# Mutations in a minibinder against a DUF669 domain-containing protein

The target is a DUF669 domain-containing protein from Bacillota.

Target sequence: MSNIWEEFDKTVDLEGLQKDLEEFDKNGSQQNFKEVPHGNYEVSVEKLEMKTSKSKRVMFTCWFKIVEGEYKNSMIFMNQVIDFPLGIHKMHELLKGLTRECETKYDFTNAGFTYTKCNEQILDVFEEIHGNYEYALEYKADSKNSQFNTFKILEVYALED

Starting binder sequence: NNPFDFSTIEGILAFLRVLRDFLGETVEGFEESGDAGSERYANTLRMYNDTKAAIARNEALLQ

Computed backbone of the complex, before any changes:
């Protein structure tokens, strides 16, 4: 009986790739560049957008800038493909966190979802939050796929205007 | 739930394409943000290129 896993192992070295990703996180700060380890950070959102990748996949992108502490001004990137339900869910969970204290009441559900509506919502969210809020961000490795990260908004801090 | 079926080449390709897109966007993020440390950037770029090569090999298997 052919072993499909043998074909998979032959064509891609997932353990080596995962190890390289883990070494990347570990070694990212070795020169004049501090690694941003997994942990909790106070952040601002510097970019929030939907776009297509070069492979024609729909991507959700969020840039977090660390605003306090040892890693101040370092970036954390969330890049989430949203052409499948789990990816859309992960985007929606972040958007719920980012908008928890907003005056606008956003509806982030799969009912009636379209990418046109999604893009309009993301533009509206960024306009409302940019320069108005900072966040406590939990930045962790995904427990099921350690080569990916999870991003959770723990607290929302309204900035004084 | 893991959305990738690693028992098929199509499932492996789906995973590799997500990983390539993630790595490619991260490379671009380093370049655009000005937060491109030489080692972090170089390592991400290396992984991105390796993932592209793996995709090409798996696409050739599908013919």

All structures and binding outcomes described here are computed rather than measured.

## Tryptophan in place of Phe30

Tryptophan in place of the binder's Phe30 sharply lowers predicted affinity. The phenylalanine, in helix 1, only grazes target Phe77, and the variant cannot be placed reliably on the target. The larger ring may not fit. The starting sequence remains the working design.

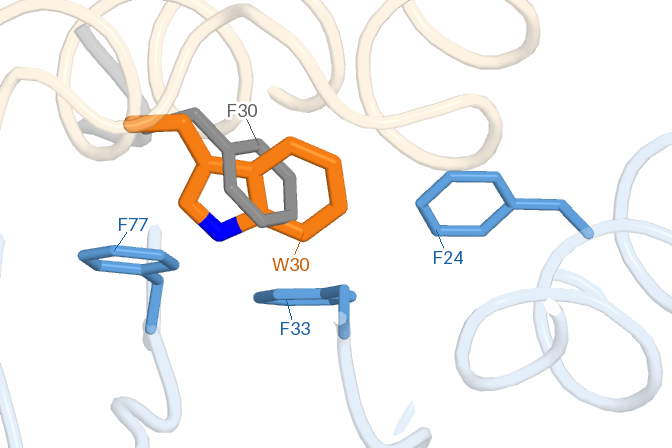
Tryptophan (orange) in place of Phe30 (gray), overlaid on the earlier pose, with target Phe24, Phe33 and Phe77 (blue). These views use one predicted model apiece and draw its polar contacts as dashes; only those that persist from model to model count as bonds in the text.

## Glutamine in place of Phe22

With glutamine in place of Phe22, the predicted interaction benefits greatly. The old helix 1 ring barely reaches target Asn79 and Gln147. In a shifted pose, glutamine packs against target Asn79, Gln80 and Val81 and hydrogen-bonds to Gln80 and the Val81 backbone, suggesting that this strand favors a polar partner. Binder Phe15, Val18 and Ser33 gain packing, while Arg20 loses a hydrogen bond. This becomes the working design.

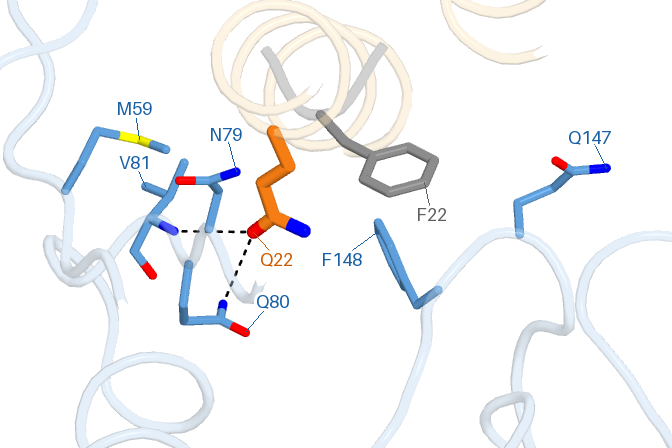
Glutamine in place of Phe22, with target Asn79, Gln80 and Val81.

## Aspartate in place of Gly29

With aspartate in place of Gly29, the complex is expected to form far less readily. This helix 1 glycine lightly touches target Trp63 and Phe77, and the variant has no dependable pose. A new carboxylate one turn from binder Glu25 may concentrate too much negative charge.

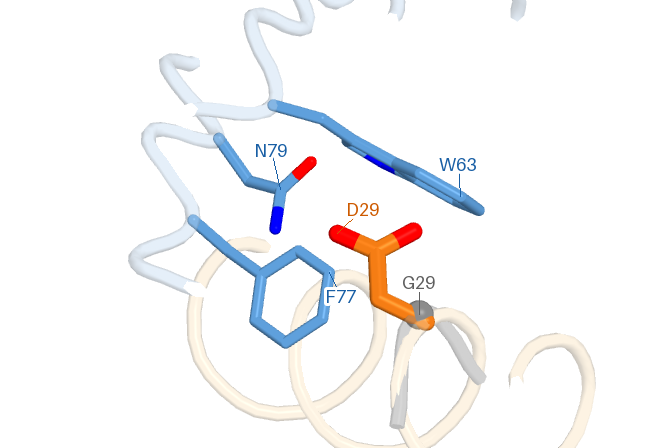
Aspartate in place of Gly29, overlaid on the earlier pose, with target Trp63, Phe77 and Asn79.

## Methionine in place of Glu25

In the mutant with methionine in place of Glu25, predicted binding is roughly preserved. Both helix 1 side chains lie against target Lys51, Met59 and Asn79. The salt bridge to Lys51 disappears, while binder Gln22 gains contact with target Met59, so packing may compensate. The mutation is not carried forward.

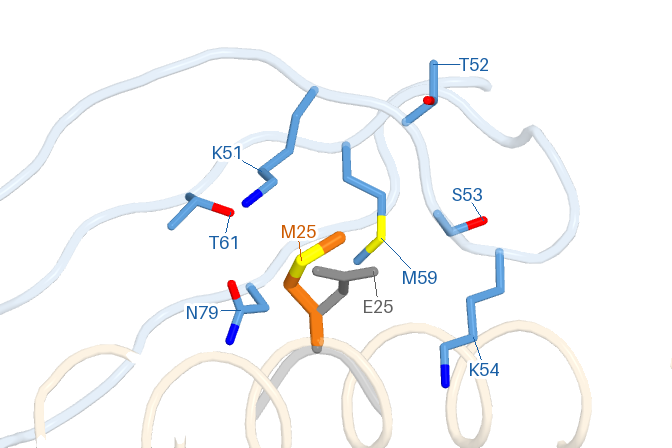
Methionine in place of Glu25, with target Lys51, Met59 and Asn79.

## Valine, histidine and glutamate in place of Phe6, Arg17 and Asp21

Valine in place of Phe6, histidine in place of Arg17 and glutamate in place of Asp21 are together a predicted setback. In the binder's opening loop, valine keeps contact with target Ile4 but loses Phe8. In helix 1, position 17 still only brushes target Arg57, and glutamate retains the hydrogen bonds to target Ser53 and Ser55 while its packing moves to Arg57 and Val81. Lost aromatic contact may contribute, although no mutation is isolated.

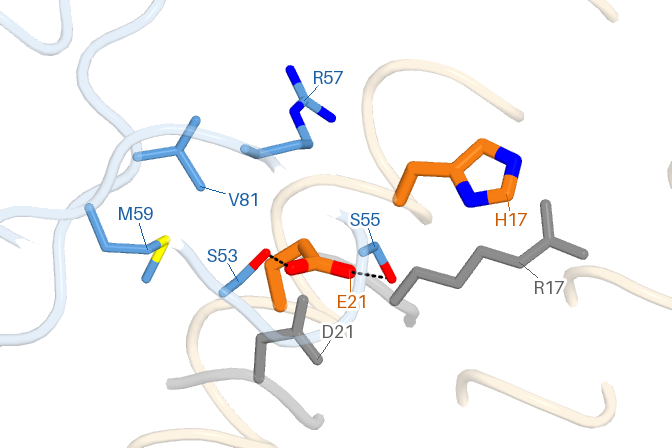
Glutamate in place of Asp21 and histidine in place of Arg17, with target Ser53, Ser55 and Arg57.

## Asparagine in place of Asp21

If the binder takes on asparagine in place of Asp21, its engagement is predicted to be severely impaired. Aspartate hydrogen-bonds to target Ser53 and Ser55, whereas the variant finds no convincing placement. The side chains are similar in size, so the negative charge probably matters, perhaps by making a better acceptor for the serine hydroxyls.

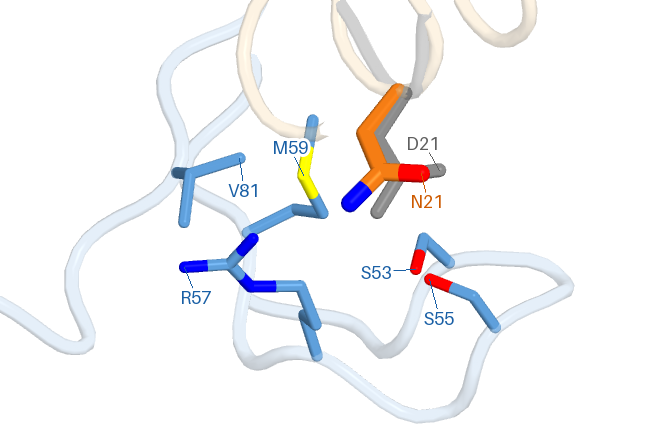
Asparagine in place of Asp21, overlaid on the earlier pose, with target Ser53 and Ser55.

## Serine in place of Arg46

Serine in place of Arg46 greatly lowers predicted affinity. The helix 2 arginine makes only marginal contact with target Asn27, yet the variant yields no reliable complex. The contacts do not explain so large a loss.

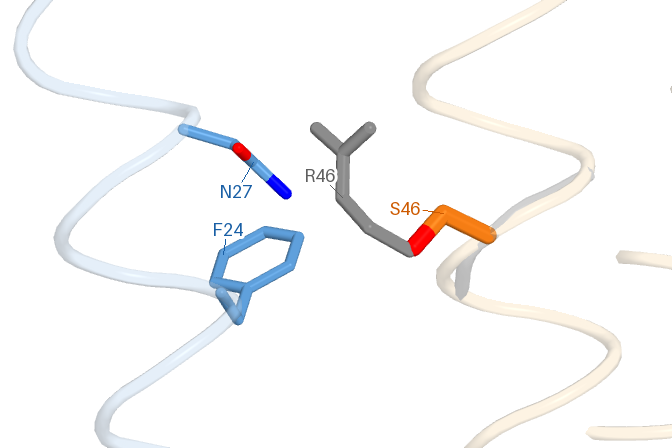
Serine in place of Arg46, overlaid on the earlier pose, with target Phe24 and Asn27.

## Tyrosine, methionine and glutamine in place of Phe15, Asp35 and Arg40

With tyrosine in place of Phe15, methionine in place of Asp35 and glutamine in place of Arg40, the modelled interaction is essentially unaffected. The pose shifts, and position 15 in helix 1 loses target Ile4 and Phe8. The loop methionine gains packing against target Phe33, Ser74 and Met75, while position 40 in helix 2 moves its hydrogen bond from the backbone of target Met75 to that of Val36. Gains and losses may cancel, and the working design stands.

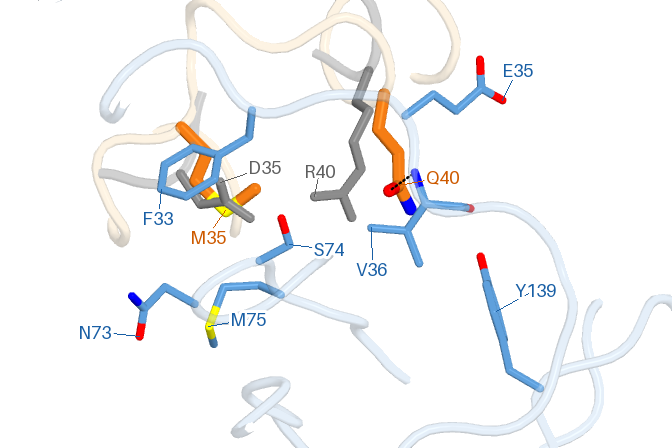
Glutamine in place of Arg40 and methionine in place of Asp35, with target Phe33, Val36 and Met75.

## Leucine in place of Glu39

With leucine in place of Glu39, the complex is predicted to form much less readily. Both helix 2 residues rest against target Phe33. The pose shifts, but the contacts offer no clear cause.

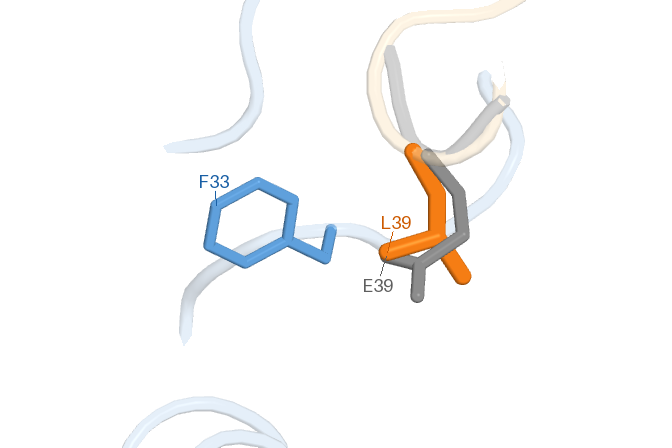
Leucine in place of Glu39 beside target Phe33, with the old binder overlaid on the new pose.

## Tyrosine in place of Gln22

In the mutant with tyrosine in place of Gln22, computed binding is greatly diminished. Tyrosine packs against target Asn79 and Phe148 and hydrogen-bonds to Asn149, giving up the bonds to Gln80 and the Val81 backbone. Binder Asp21 also loses its bond to target Ser53. The ring seems unable to reproduce glutamine's fit against the strand.

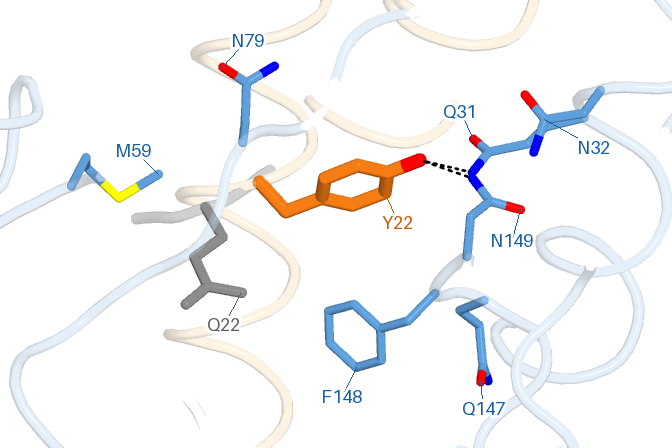
Tyrosine in place of Gln22, with target Asn79, Phe148 and Asn149.

## Serine in place of Phe6

Serine in place of Phe6 is a predicted setback. Phenylalanine packs against target Ile4 and Phe8, whereas serine holds no steady contact, and binder Pro3 loses target Leu86. A small polar residue probably covers this hydrophobic patch poorly.

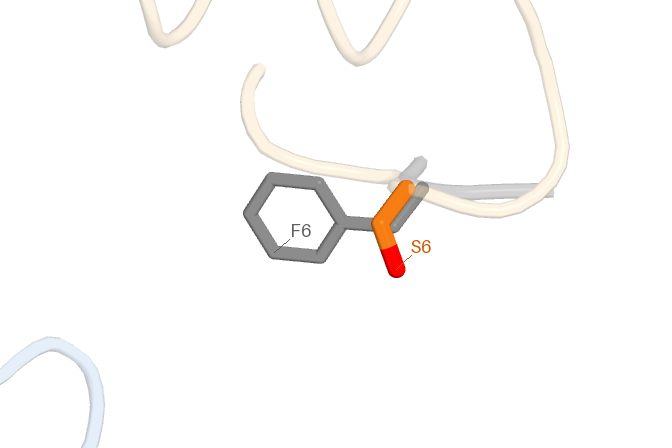
Serine in place of Phe6, with the old binder overlaid on the new pose.

## Asparagine, glutamate and arginine in place of Gln22, Arg40 and Met47

If the binder takes on asparagine in place of Gln22, glutamate in place of Arg40 and arginine in place of Met47, engagement is expected to be strongly impaired. In a shifted pose, the shorter amide keeps its bond to the target Val81 backbone but loses Gln80. Position 40 trades target Glu35, Val36 and Met75 for a hydrogen bond to Tyr139, and Arg47 in helix 2 bonds to target Gln147. Shorter reach and repulsion from target Glu35 are plausible causes that this trial cannot separate.

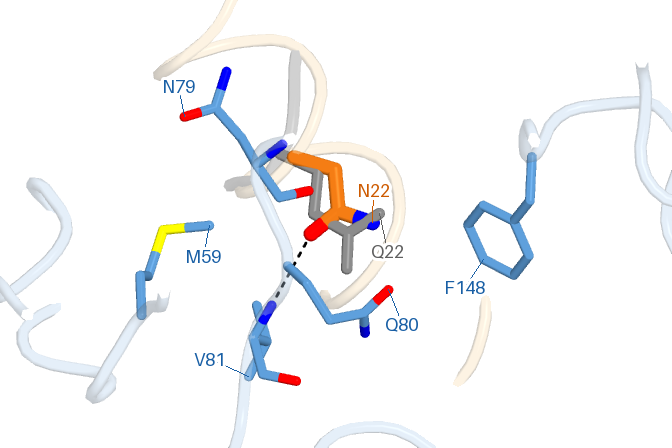
Asparagine in place of Gln22, with target Asn79, Gln80 and Val81.

## Valine, methionine and alanine in place of Asn2, Phe6 and Glu39

Valine in place of Asn2, methionine in place of Phe6 and alanine in place of Glu39 steeply lower predicted affinity. Beforehand, Asn2 has no stable partner, Phe6 meets target Ile4 and Phe8, and Glu39 meets target Phe33. The variant has no trustworthy pose, and the loss cannot be assigned to one mutation.

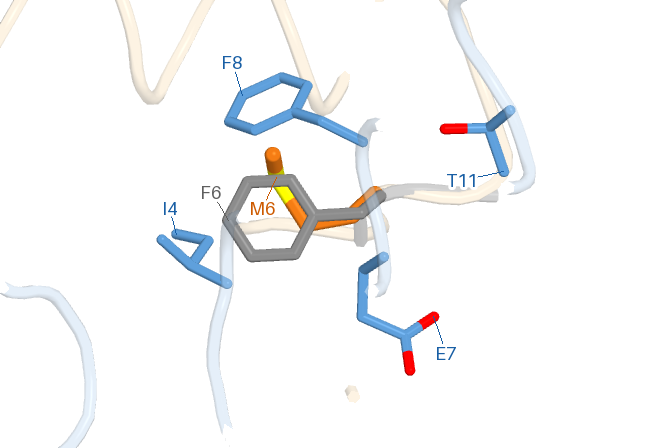
Methionine in place of Phe6, overlaid on the earlier pose, with target Ile4 and Phe8.

## Leucine, arginine and leucine in place of Phe6, Thr26 and Arg57

With leucine in place of Phe6, arginine in place of Thr26 and leucine in place of the binder's Arg57, the predicted interaction suffers heavily. No reliable pose emerges. Besides the Phe6 packing, the mutations put at risk Thr26's contact with target Phe77, its hydrogen bond to target Asn79, and the salt bridge from Arg57 in helix 2 to target Asp20. Any of these could matter.

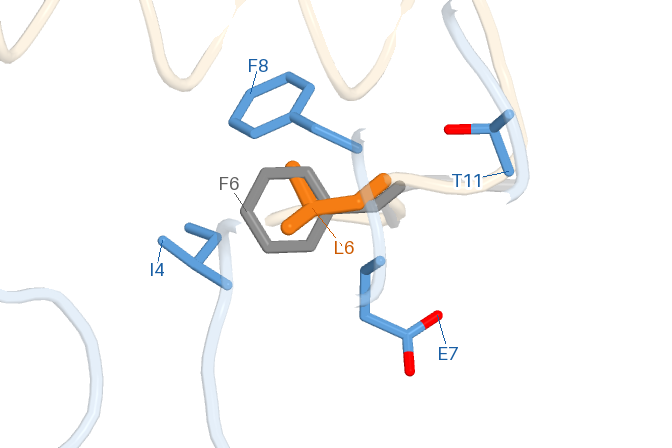
Leucine in place of Phe6, overlaid on the earlier pose, with target Ile4 and Phe8.

## Asparagine, aspartate and glutamate in place of Arg17, Glu25 and Arg46

With asparagine in place of Arg17, aspartate in place of Glu25 and glutamate in place of Arg46, the modelled complex forms far less readily. Position 17 still skims target Arg57, aspartate keeps the salt bridge to target Lys51 but no longer packs against it, and position 46 loses its faint contact with target Asn27. These modest changes leave the size of the loss unexplained.

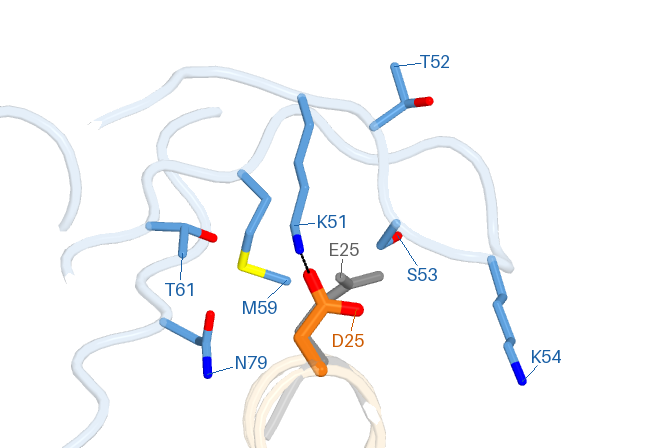
Aspartate in place of Glu25, with target Lys51, Met59 and Asn79.

## Methionine, aspartate and methionine in place of Glu25, Gly29 and Asp35

Methionine in place of Glu25, aspartate in place of Gly29 and methionine in place of Asp35 are together a predicted improvement. Met25 preserves the packing at its site, while Asp29 takes over the salt bridge to target Lys51, hydrogen-bonds to target Trp63 and Asn79, and packs against Trp63 and Phe77. Met35 only grazes target Glu35, and binder Arg46 gains a hydrogen bond to target Asn27.

Asp29 alone is strongly disfavored, so its effect depends on context. Removing Glu25 plausibly relieves repulsion and frees target Lys51, although the change at position 35 may also contribute. All three mutations enter the working design.

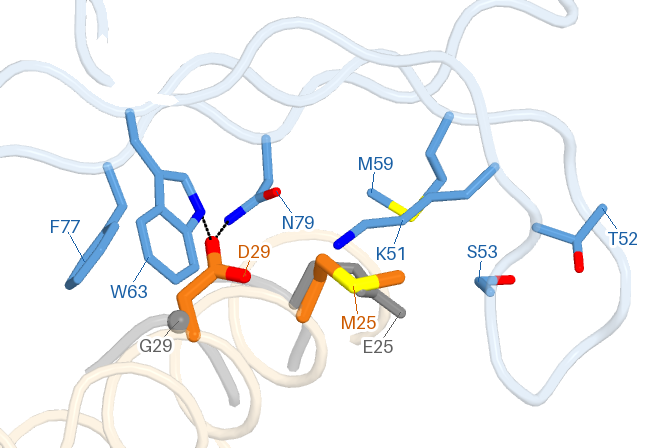
Methionine in place of Glu25 and aspartate in place of Gly29, with target Lys51, Trp63, Phe77 and Asn79.

## Methionine, lysine and glutamate in place of Gln22, Glu28 and Phe30

In the mutant with methionine in place of Gln22, lysine in place of Glu28 and glutamate in place of Phe30, predicted binding is much diminished. The binder adopts a different pose. Met22 packs against target Val12, Met59 and Asn79 without glutamine's hydrogen bonds, position 28 in helix 1 moves from near target Lys54 to Phe148, and position 30 leaves target Phe77. Both polar and hydrophobic losses may contribute.

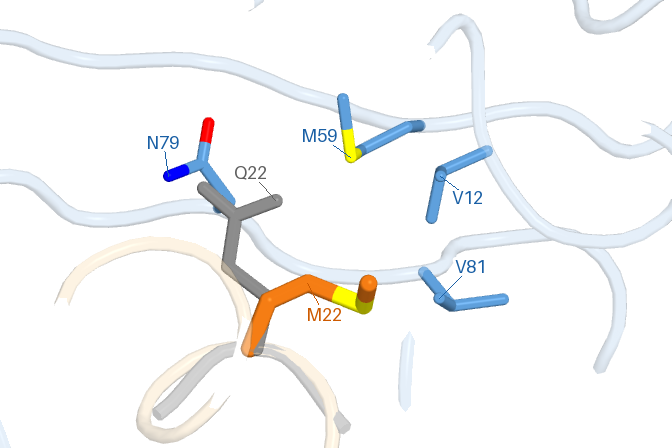
Methionine in place of Gln22 near target Val12, Met59 and Asn79, with the old binder overlaid on the new pose.

## Methionine in place of Phe30

If the binder takes on methionine in place of Phe30, its engagement is expected to be enhanced. Either residue packs against target Phe77, but the pose shifts and binder Met35 now reaches target Phe33 and Phe77. Binder Ser33 and Arg46 lose target Trp63 and Asn27, respectively. The flexible side chain may let the adjoining loop settle closer. This becomes the working design.

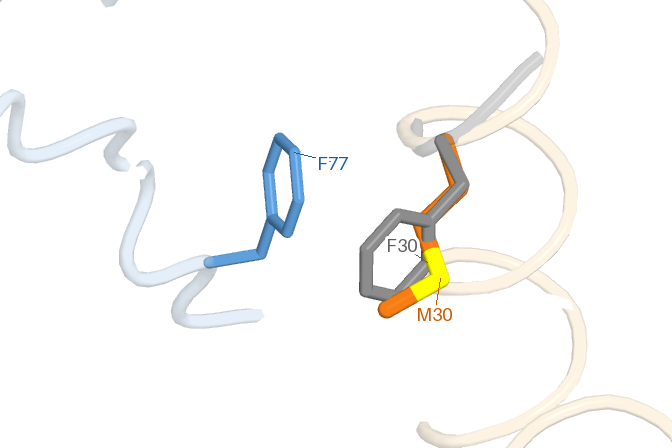
Methionine in place of Phe30, with target Phe77.

## Glutamate in place of Phe15

Glutamate in place of Phe15 leaves predicted affinity about unchanged. The ring lies against target Asn145, Gln147 and Phe148, whereas glutamate keeps Phe148 and hydrogen-bonds to Asn145. Binder Phe4 loses target Phe148. The new bond may offset the lost packing, and the mutation is not retained.

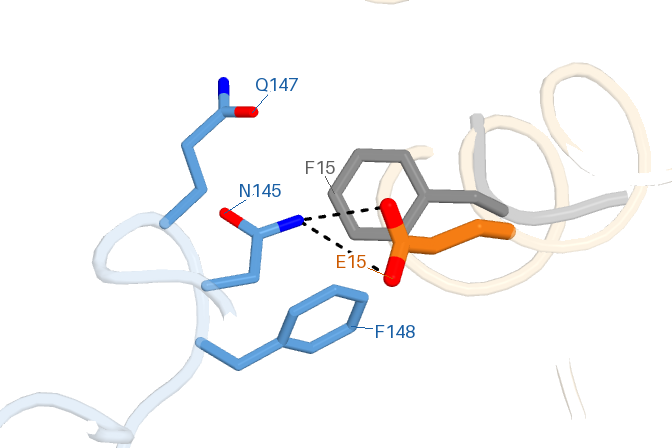
Glutamate in place of Phe15, with target Asn145, Gln147 and Phe148.

## What the target wants from a binder

The best design overall carries Gln22, Met25, Asp29, Met30 and Met35. It has a confidently modelled interface and is predicted to bind far better than the starting sequence.

Final binder sequence: NNPFDFSTIEGILAFLRVLRDQLGMTVEDMEESGMAGSERYANTLRMYNDTKAAIARNEALLQ

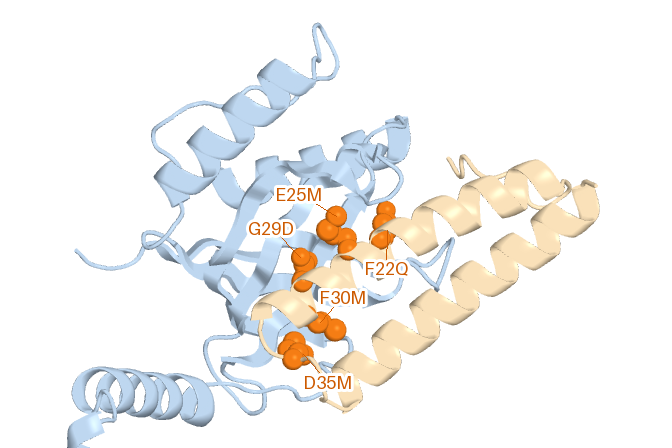
The final complex, with the target pale blue, the binder pale orange and side chains that differ from the start as orange spheres.

The predictions favor an interface carried by helix 1, with precisely placed polar groups at its center. Asp21 pairs with target Ser53 and Ser55, Gln22 bonds along the target strand from Asn79 to Val81, Thr26 bonds to target Asn79, and Glu32 pairs with target Lys47. Asp29 serves target Lys51, Trp63 and Asn79 when accompanied by Met25 and Met35.

Around this center, they favor hydrophobic packing. Flexible methionines at 25, 30 and 35 cover target Met59, Phe77 and Phe33, while binder Pro3, Phe4, Val18 and Leu19 together cover target Phe84 and Phe148. Position 15 accepts either phenylalanine or glutamate. From helix 2, Arg40 bonds to the target backbone.

The predictions disfavor aromatic rings at 22, a neutral amide at 21, tryptophan at 30, and aspartate at 29 added alone beside Glu25. They also support keeping Phe6, Glu39 and Arg46, whose replacement is costly in an earlier working design even though none is a main contact in the final complex.